Engineer: The target is a putative nucleic acid-binding protein from Micrococcales, possibly just one domain of it, and the binder is a nanobody.

Target sequence: MNVLDANVVIGFLDGANANHEQAVALLGSRLGKPLGMHEVTIAEVLAGPAQLGRAAAQQVWAAIQELGVSPLDRVASPLDVALMRSSAGLPIPDCLVILSAGPVSDANPILTFDERLASKARQMGYTVLP

Starting nanobody: QVQLVESGGGLVQAGGSLRLSCAASGFTLEIFAVHWYRQAPGKEREWVAAITTRRDRTHYADSVKGRFTISRDNAKNTVYLQMNSLKPEDTAVYYCNVFAKLGEYVFRMYWGQGTQVTVSS

This is the structural model for those sequences.
């Protein structure tokens, strides 16, 4: 399961995004493979379009589904989320990205352009792309 | 009506070359990233190459770097995949793909029907 951070999906969908070139190469290479995002991470992607209203947010959500992204929930107990936030110093949404990968495994890479998230996840033993 | 049509596939001996085309109708390819994928019998579809909306930016899978070149002809609304030094493991159906932005927040994924490439040893 490739676990996606919001900035990878935003970068892919928006040709003006600073990460667009990297997101095209990274996410393009993974299309057709299992892709997952926590529901909170999906909500982060939808936040911009939601400022224009429900219809805009629904269209971006449909785009996420068309990419083949599976929404994830219940990836960890509230205790596990709190413990990761305490030890990693990351905001809860970033902790949920990491926890969505499950146990440390090369089979469940985390895809993100956030350098702090990437550094902390690697320190825990996760594979992080790019 | 939006369509992507691949062409240029065929049978070629190992070491040979082919040029695939992905022609679009119903929208302009210039403003979208265009991807090539391939699927061999009994295998999952794999990504091959991409050309982004910035026309000097190309990306390749490691297995094809140095052998394949993706390019765009905006006047013909067409993207090409030049495949050189072909190997039997390049045998697959090749697809082009666009994830098109049709409005501010309107997106649609389009696939072509595919073109068969067969590389004999």
């Amino acid at each position: 399961m490739n676990v996606l951070d919001a900035n990878v999906v935003i970068g892919f969908l928006d040709g003006a995004n600073a990460n667009h070139e990297q997101a095209v190469a990274l996410l393009g290479s993974r299309l057709g493979k299992p892709l997952g995002m926590h529901e909170v991470t999906i909500a982060e992607v939808l936040a911009g379009p939601a400022q224009l209203g429900r219809a805009a947010a629904q269209q971006v959500w449909a785009a996420i589904q068309e990419l083949g992204v599976s929404p994830l929930d219940r990836v960890a107990s509230p205790l596990d989320v709190a413990l990761m936030r305490s030890s990693a110093g990351l905001p809860i949404p970033d902790c949920l990205v990491i926890l969505s990968a499950g146990p440390v495994s090369d089979a469940n890479p985390i895809l993100t352009f956030d350098e702090r998230l990437a550094s902390k996840a690697r320190q825990m033993g996760y594979t992080v792309l790019p | 009506q939006v369509q992507l049509v691949e062409s240029g596939g065929g049978l070629v001996q190992a070491g040979g070359s082919l040029r695939l085309s992905c022609a679009a109708s119903g929208f302009t390819l210039e403003i979208f990233a265009v991807h090539w994928y391939r699927q061999a019998p009994g295998k999952e579809r794999e990504w091959v190459a991409a050309i982004t909306t910035r026309r000097d930016r190309t990306h390749y899978a490691d297995s094809v770097k140095g052998r394949f070149t993706i390019s765009r002809d905006n006047a013909k609304n067409t993207v090409y995949l030049q495949m050189n030094s072909l190997k039997p493991e390049d045998t697959a159906v090749y697809y082009c793909n666009v994830f098109a932005k049709l409005g501010e927040y309107v997106f649609r994924m389009y696939w072509g029907q595919g073109t068969q490439v067969t590389v004999s040893s």

Where does it sit?

Analyst: On a mostly helical surface. With each chain numbered sequentially, the nanobody's CDR1, CDR2 and framework meet the target's stretch from E21 to L31. CDR3 lies against the target's F12 and L13 and helical residues between P49 and L67. Every structure and effect here comes from a prediction of the complex, with nothing measured.

Engineer: What does the first candidate, R108F in the binder's CDR3, do?

Analyst: It ranks far lower than the start. R108 only grazes the target's E66, yet with phenylalanine the model cannot place the nanobody reliably. A hydrophobic ring may be unwelcome beside that acid, though so faint a contact hardly explains the drop.

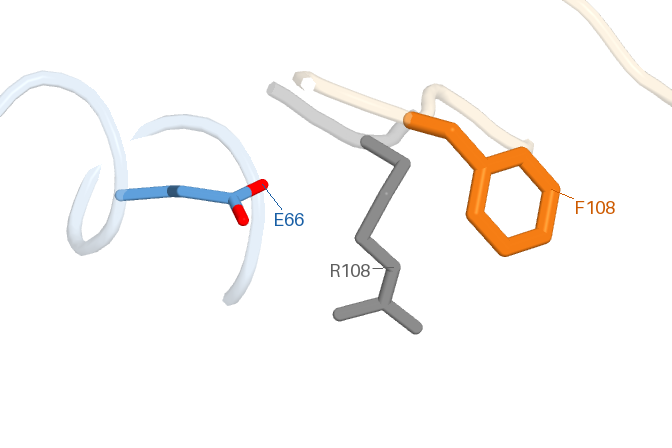
R108F beside the target's E66, with the old side chain gray, the new one orange and target residues blue. In every panel, a dashed line is a polar contact in that particular model; only those that persist from model to model count as bonds in the text.

Engineer: And E104L, in the same loop?

Analyst: The ranking hardly moves. Leucine rests against the target's L52, which glutamate only brushed, while the binder's F99 loses touch with E66. The hydrophobic pairing brings no net gain, so the start remains the incumbent.

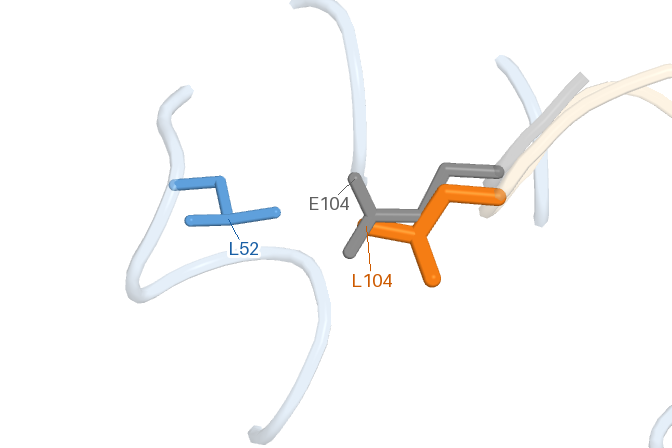
E104L with the target's L52.

Engineer: What about F32L in CDR1?

Analyst: By the model, it is far more likely to bind, and it becomes the incumbent. F32 had no lasting contact, whereas leucine lightly touches the target's L13, G15 and H20. The binder's W47 gains A25, T52 gains H20 and R54 gains G15, while F99 gives up A63, E66 and L67. The smaller side chain may let CDR1 and CDR2 settle closer.

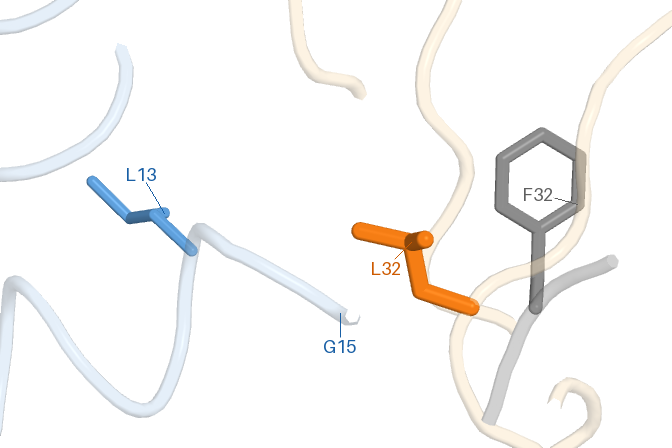
F32L with the target's L13 and G15.

Engineer: How does H35V fare on that background?

Analyst: The modelled interaction gets much weaker. Histidine lies against the target's V24, and valine appears too short to reach it. The binder's R54 picks up A16, but T52 and H59 both lose hydrogen bonds to E21, suggesting that H35 also helps position CDR2.

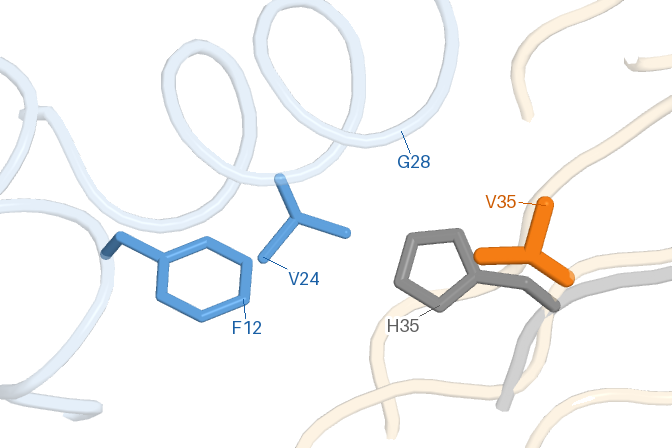
H35V with the target's F12, V24 and G28.

Engineer: Back in CDR3, what happens with M109R?

Analyst: This candidate ranks lower. Arginine keeps the backbone hydrogen bond to the target's E66 but loses methionine's packing against L31 and E66, and forms no salt bridge. Elsewhere, the binder's R55 reaches E21 and W111 reaches L31, while H59 loses its hydrogen bond to E21. The spot seems to prefer nonpolar packing to charge.

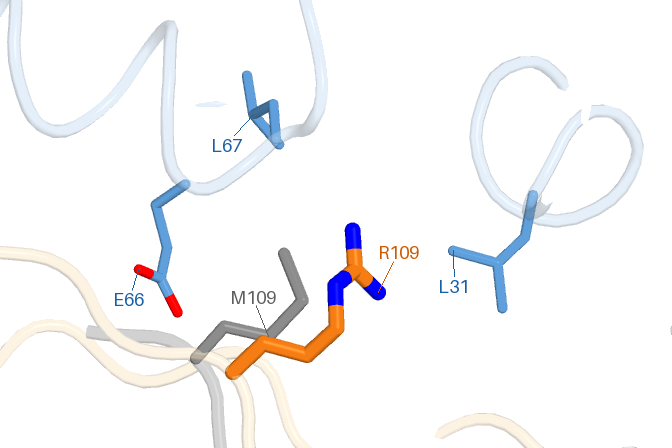
M109R with the target's L31, E66 and L67.

Engineer: And V106G?

Analyst: Binding becomes much less likely, by the model. Valine leans on the target's Q59, while glycine merely skims A63, and the binder's T52 loses H20. Removing a branched side chain probably costs both packing and loop stiffness.

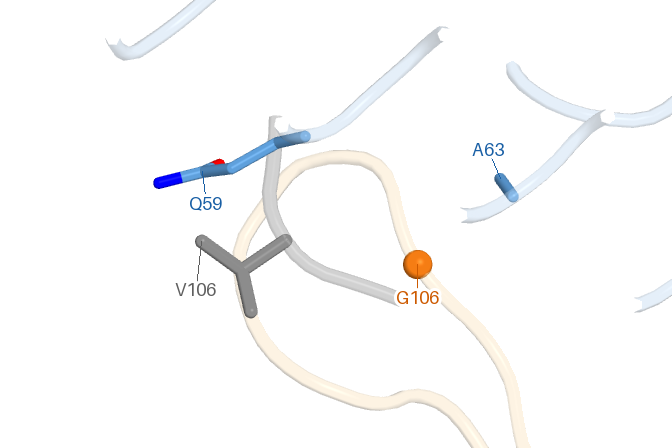
V106G with the target's Q59 and A63.

Engineer: What about F107L, next door?

Analyst: It falls far below the incumbent. Phenylalanine spans the target's L13 and A63, but leucine keeps only A63, and a new contact from the binder's Y105 to Q59 does not compensate. The broad ring likely fills this space better.

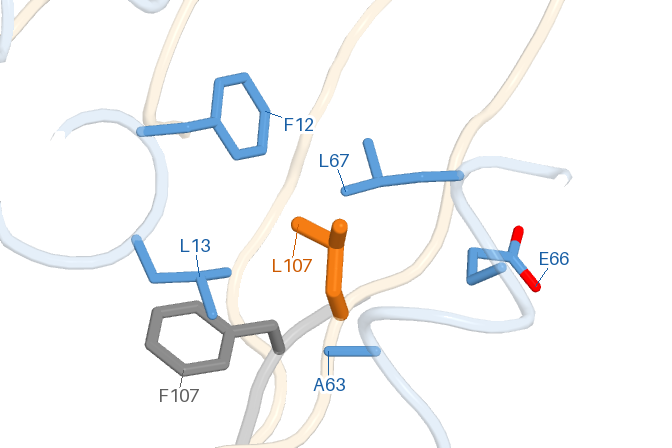
F107L with the target's F12, L13, A63, E66 and L67.

Engineer: What does A33S do in CDR1?

Analyst: The modelled interaction gets stronger, making F32L+A33S the incumbent. Serine sits against the target's V24 just as alanine did. The gains are in CDR2, where R54 meets the target's A16 and R55 hydrogen-bonds to the backbone of G15. The hydroxyl may adjust the neighbouring loop, though serine shows no new target contact itself.

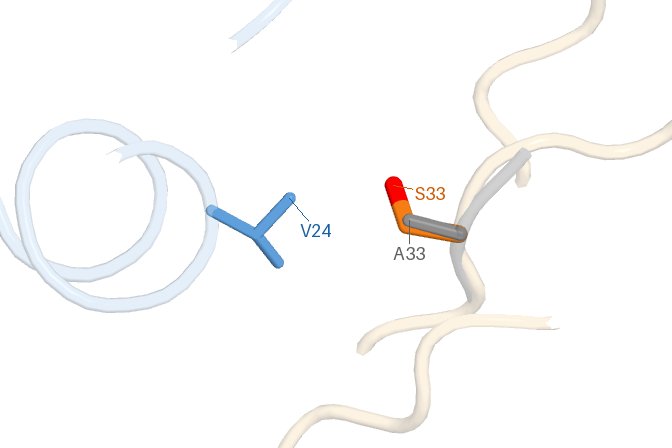
A33S with the target's V24.

Engineer: How about T52H, within CDR2?

Analyst: It ranks far lower. Threonine nestles among the target's H20, E21 and V24 and hydrogen-bonds to E21. With histidine, the model finds no dependable arrangement of the complex, plausibly because the ring is too large for that niche.

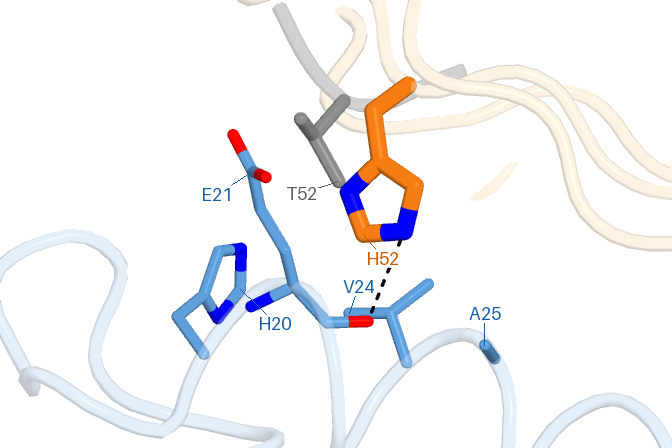
T52H with the target's H20, E21, V24 and A25.

Engineer: And taking the hydroxyl off a CDR3 tyrosine, with Y105F?

Analyst: The candidate is about level with the incumbent, which stays. Both rings lie against the target's P49, L52, A56 and V60, and phenylalanine adds Q59. On this hydrophobic patch, the hydroxyl appears dispensable.

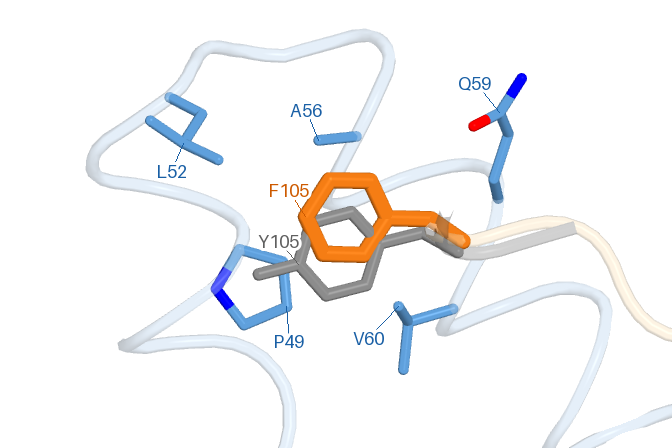
Y105F with the target's P49, L52, A56, Q59 and V60.

Engineer: What comes of F99M?

Analyst: The model makes it far less likely to bind. Phenylalanine covers the target's F12 and L13, while methionine holds only F12, and the nanobody shifts. Its S33 and H35 leave V24 and W47 leaves A25, with new contacts forming at the target's G15, G28 and Q59. The rigid ring seems to set how the whole binder sits.

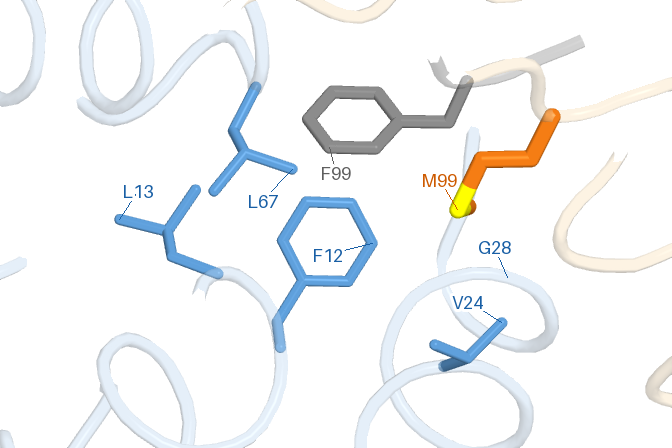
F99M with the target's F12, L13, V24, G28 and L67.

Engineer: What about H59G in CDR2?

Analyst: The modelled interaction is essentially unchanged, and the edit is not kept. Glycine gives up histidine's hydrogen bond to the target's E21 and its packing against E21 and A25. The binder's R54 also loses A16, while R55 gains a hydrogen bond to the backbone of N17. H59 looks expendable, perhaps because its neighbours also engage E21.

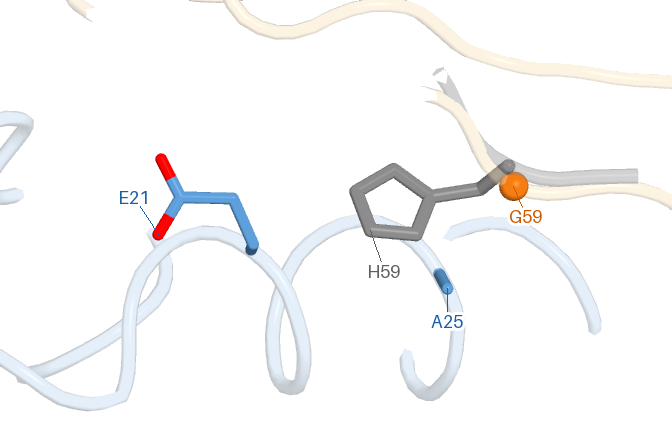
H59G with the target's E21 and A25.

Engineer: Returning to the binder's position 109, how does M109H do?

Analyst: It ranks much lower. Histidine touches the target's E66 and L67, but the backbone hydrogen bond to E66 disappears, as does the binder's R55 bond to G15. Taken with arginine, this suggests that a flexible, nonpolar chain fits here better than a polar one.

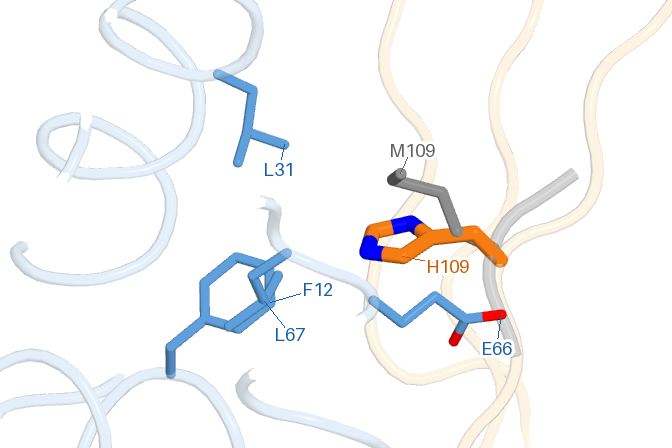
M109H with the target's F12, L31, E66 and L67.

Engineer: And F107I?

Analyst: Here the modelled interaction weakens greatly. Isoleucine still reaches the target's L13 and A63, but the binder's F99 loses L13. Touching the same residues is apparently not enough, and the ring at 107 may also support F99.

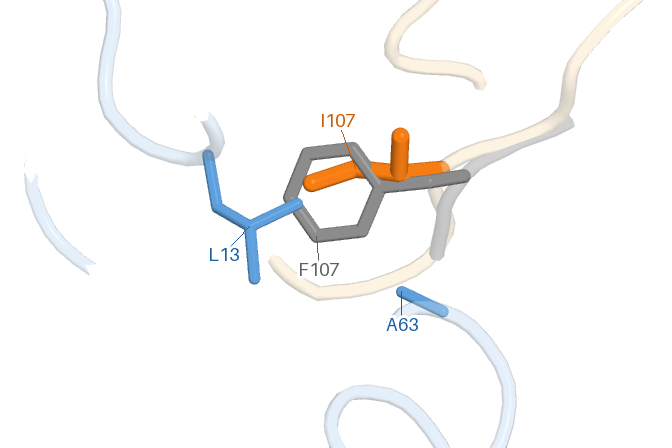
F107I with the target's L13 and A63.

Engineer: Then what about F107Y?

Analyst: It ranks about the same, so the incumbent stands. Tyrosine retains the target's L13 and A63 and adds a hydrogen bond to the backbone of L13, while the binder's R54 loses A16. The ring seems to be what counts, with no net benefit from the hydroxyl.

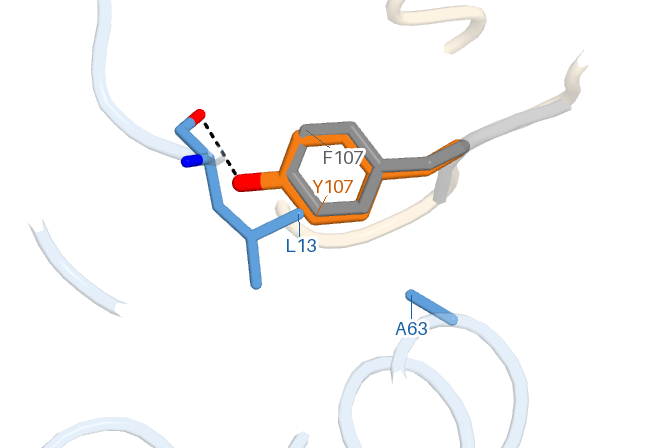
F107Y with the target's L13 and A63.

Engineer: Does F107L behave differently now that A33S is present?

Analyst: No, it is again far less likely to bind, by the model. Leucine keeps the target's A63 and gains L67 but loses L13, as does the binder's F99. Every aliphatic replacement tried here loosens some contact with L13, which supports a need for an aromatic ring.

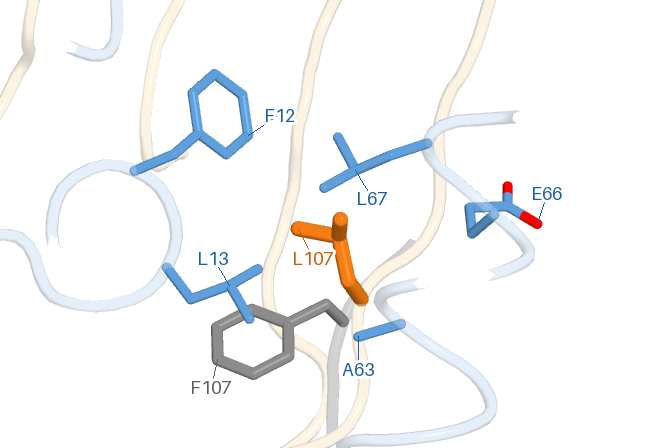
F107L in the A33S background, with the target's F12, L13, A63, E66 and L67.

Engineer: And R108H?

Analyst: The ranking holds steady, and arginine stays. Histidine hydrogen-bonds to the target's E66, which arginine only grazed. Since histidine is tolerated where phenylalanine was not, albeit in an earlier background, polarity probably matters more here than ring shape.

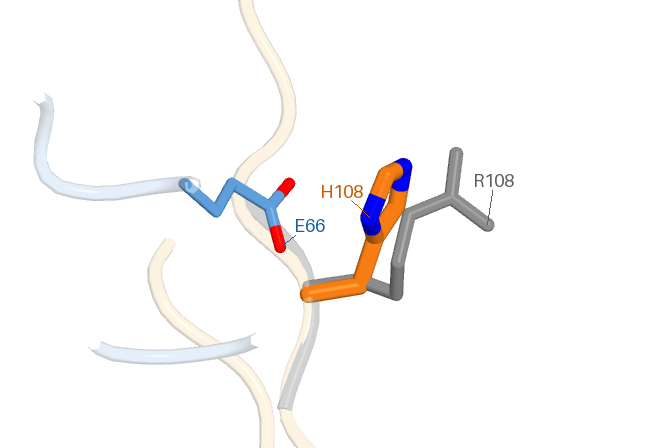
R108H with the target's E66.

Engineer: Which design comes out best overall?

Analyst: F32L+A33S, which ranks far higher than the start and has a confidently predicted interface.

Final sequence: QVQLVESGGGLVQAGGSLRLSCAASGFTLEILSVHWYRQAPGKEREWVAAITTRRDRTHYADSVKGRFTISRDNAKNTVYLQMNSLKPEDTAVYYCNVFAKLGEYVFRMYWGQGTQVTVSS

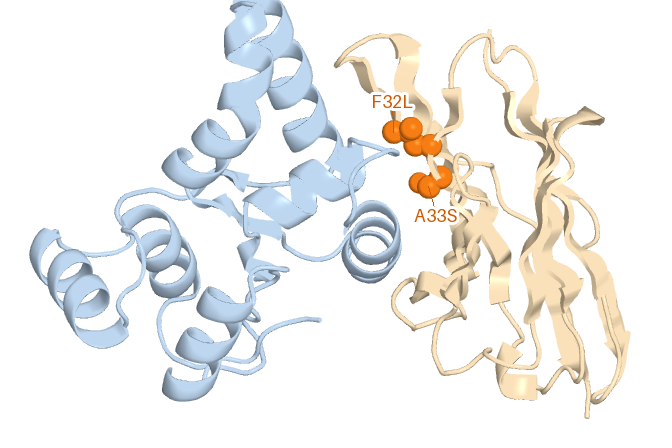
The whole final complex, with the target pale blue, the binder pale orange and the side chains that differ from the start as orange spheres.

Engineer: So what does this target want from a binder?

Analyst: The predictions favor aromatic rings in CDR3: phenylalanine at 99 against the target's F12 and L13, and phenylalanine or tyrosine at 107 across L13 and A63. Either ring also serves at 105, on the patch from P49 to V60. Around them, they favor valine at 106 against Q59, a polar residue at 108, and methionine at 109 with its backbone bonded to E66.

Across the interface, they favor leucine at the binder's 32 and serine at 33, which seem to help CDR2 reach the target's G15 and A16. H35 suits the target's V24, and the compact T52 suits E21. The framework's Y37 and W47 meet the target around G28, but their importance is untested.

The binder's positions 59 and 104 tolerate the changes tried, and an extra contact alone is no promise of a higher ranking. The predictions argue against losing the ring at 99 or 107, shrinking 35 or 106, enlarging 52, and placing phenylalanine at 108 or arginine or histidine at 109.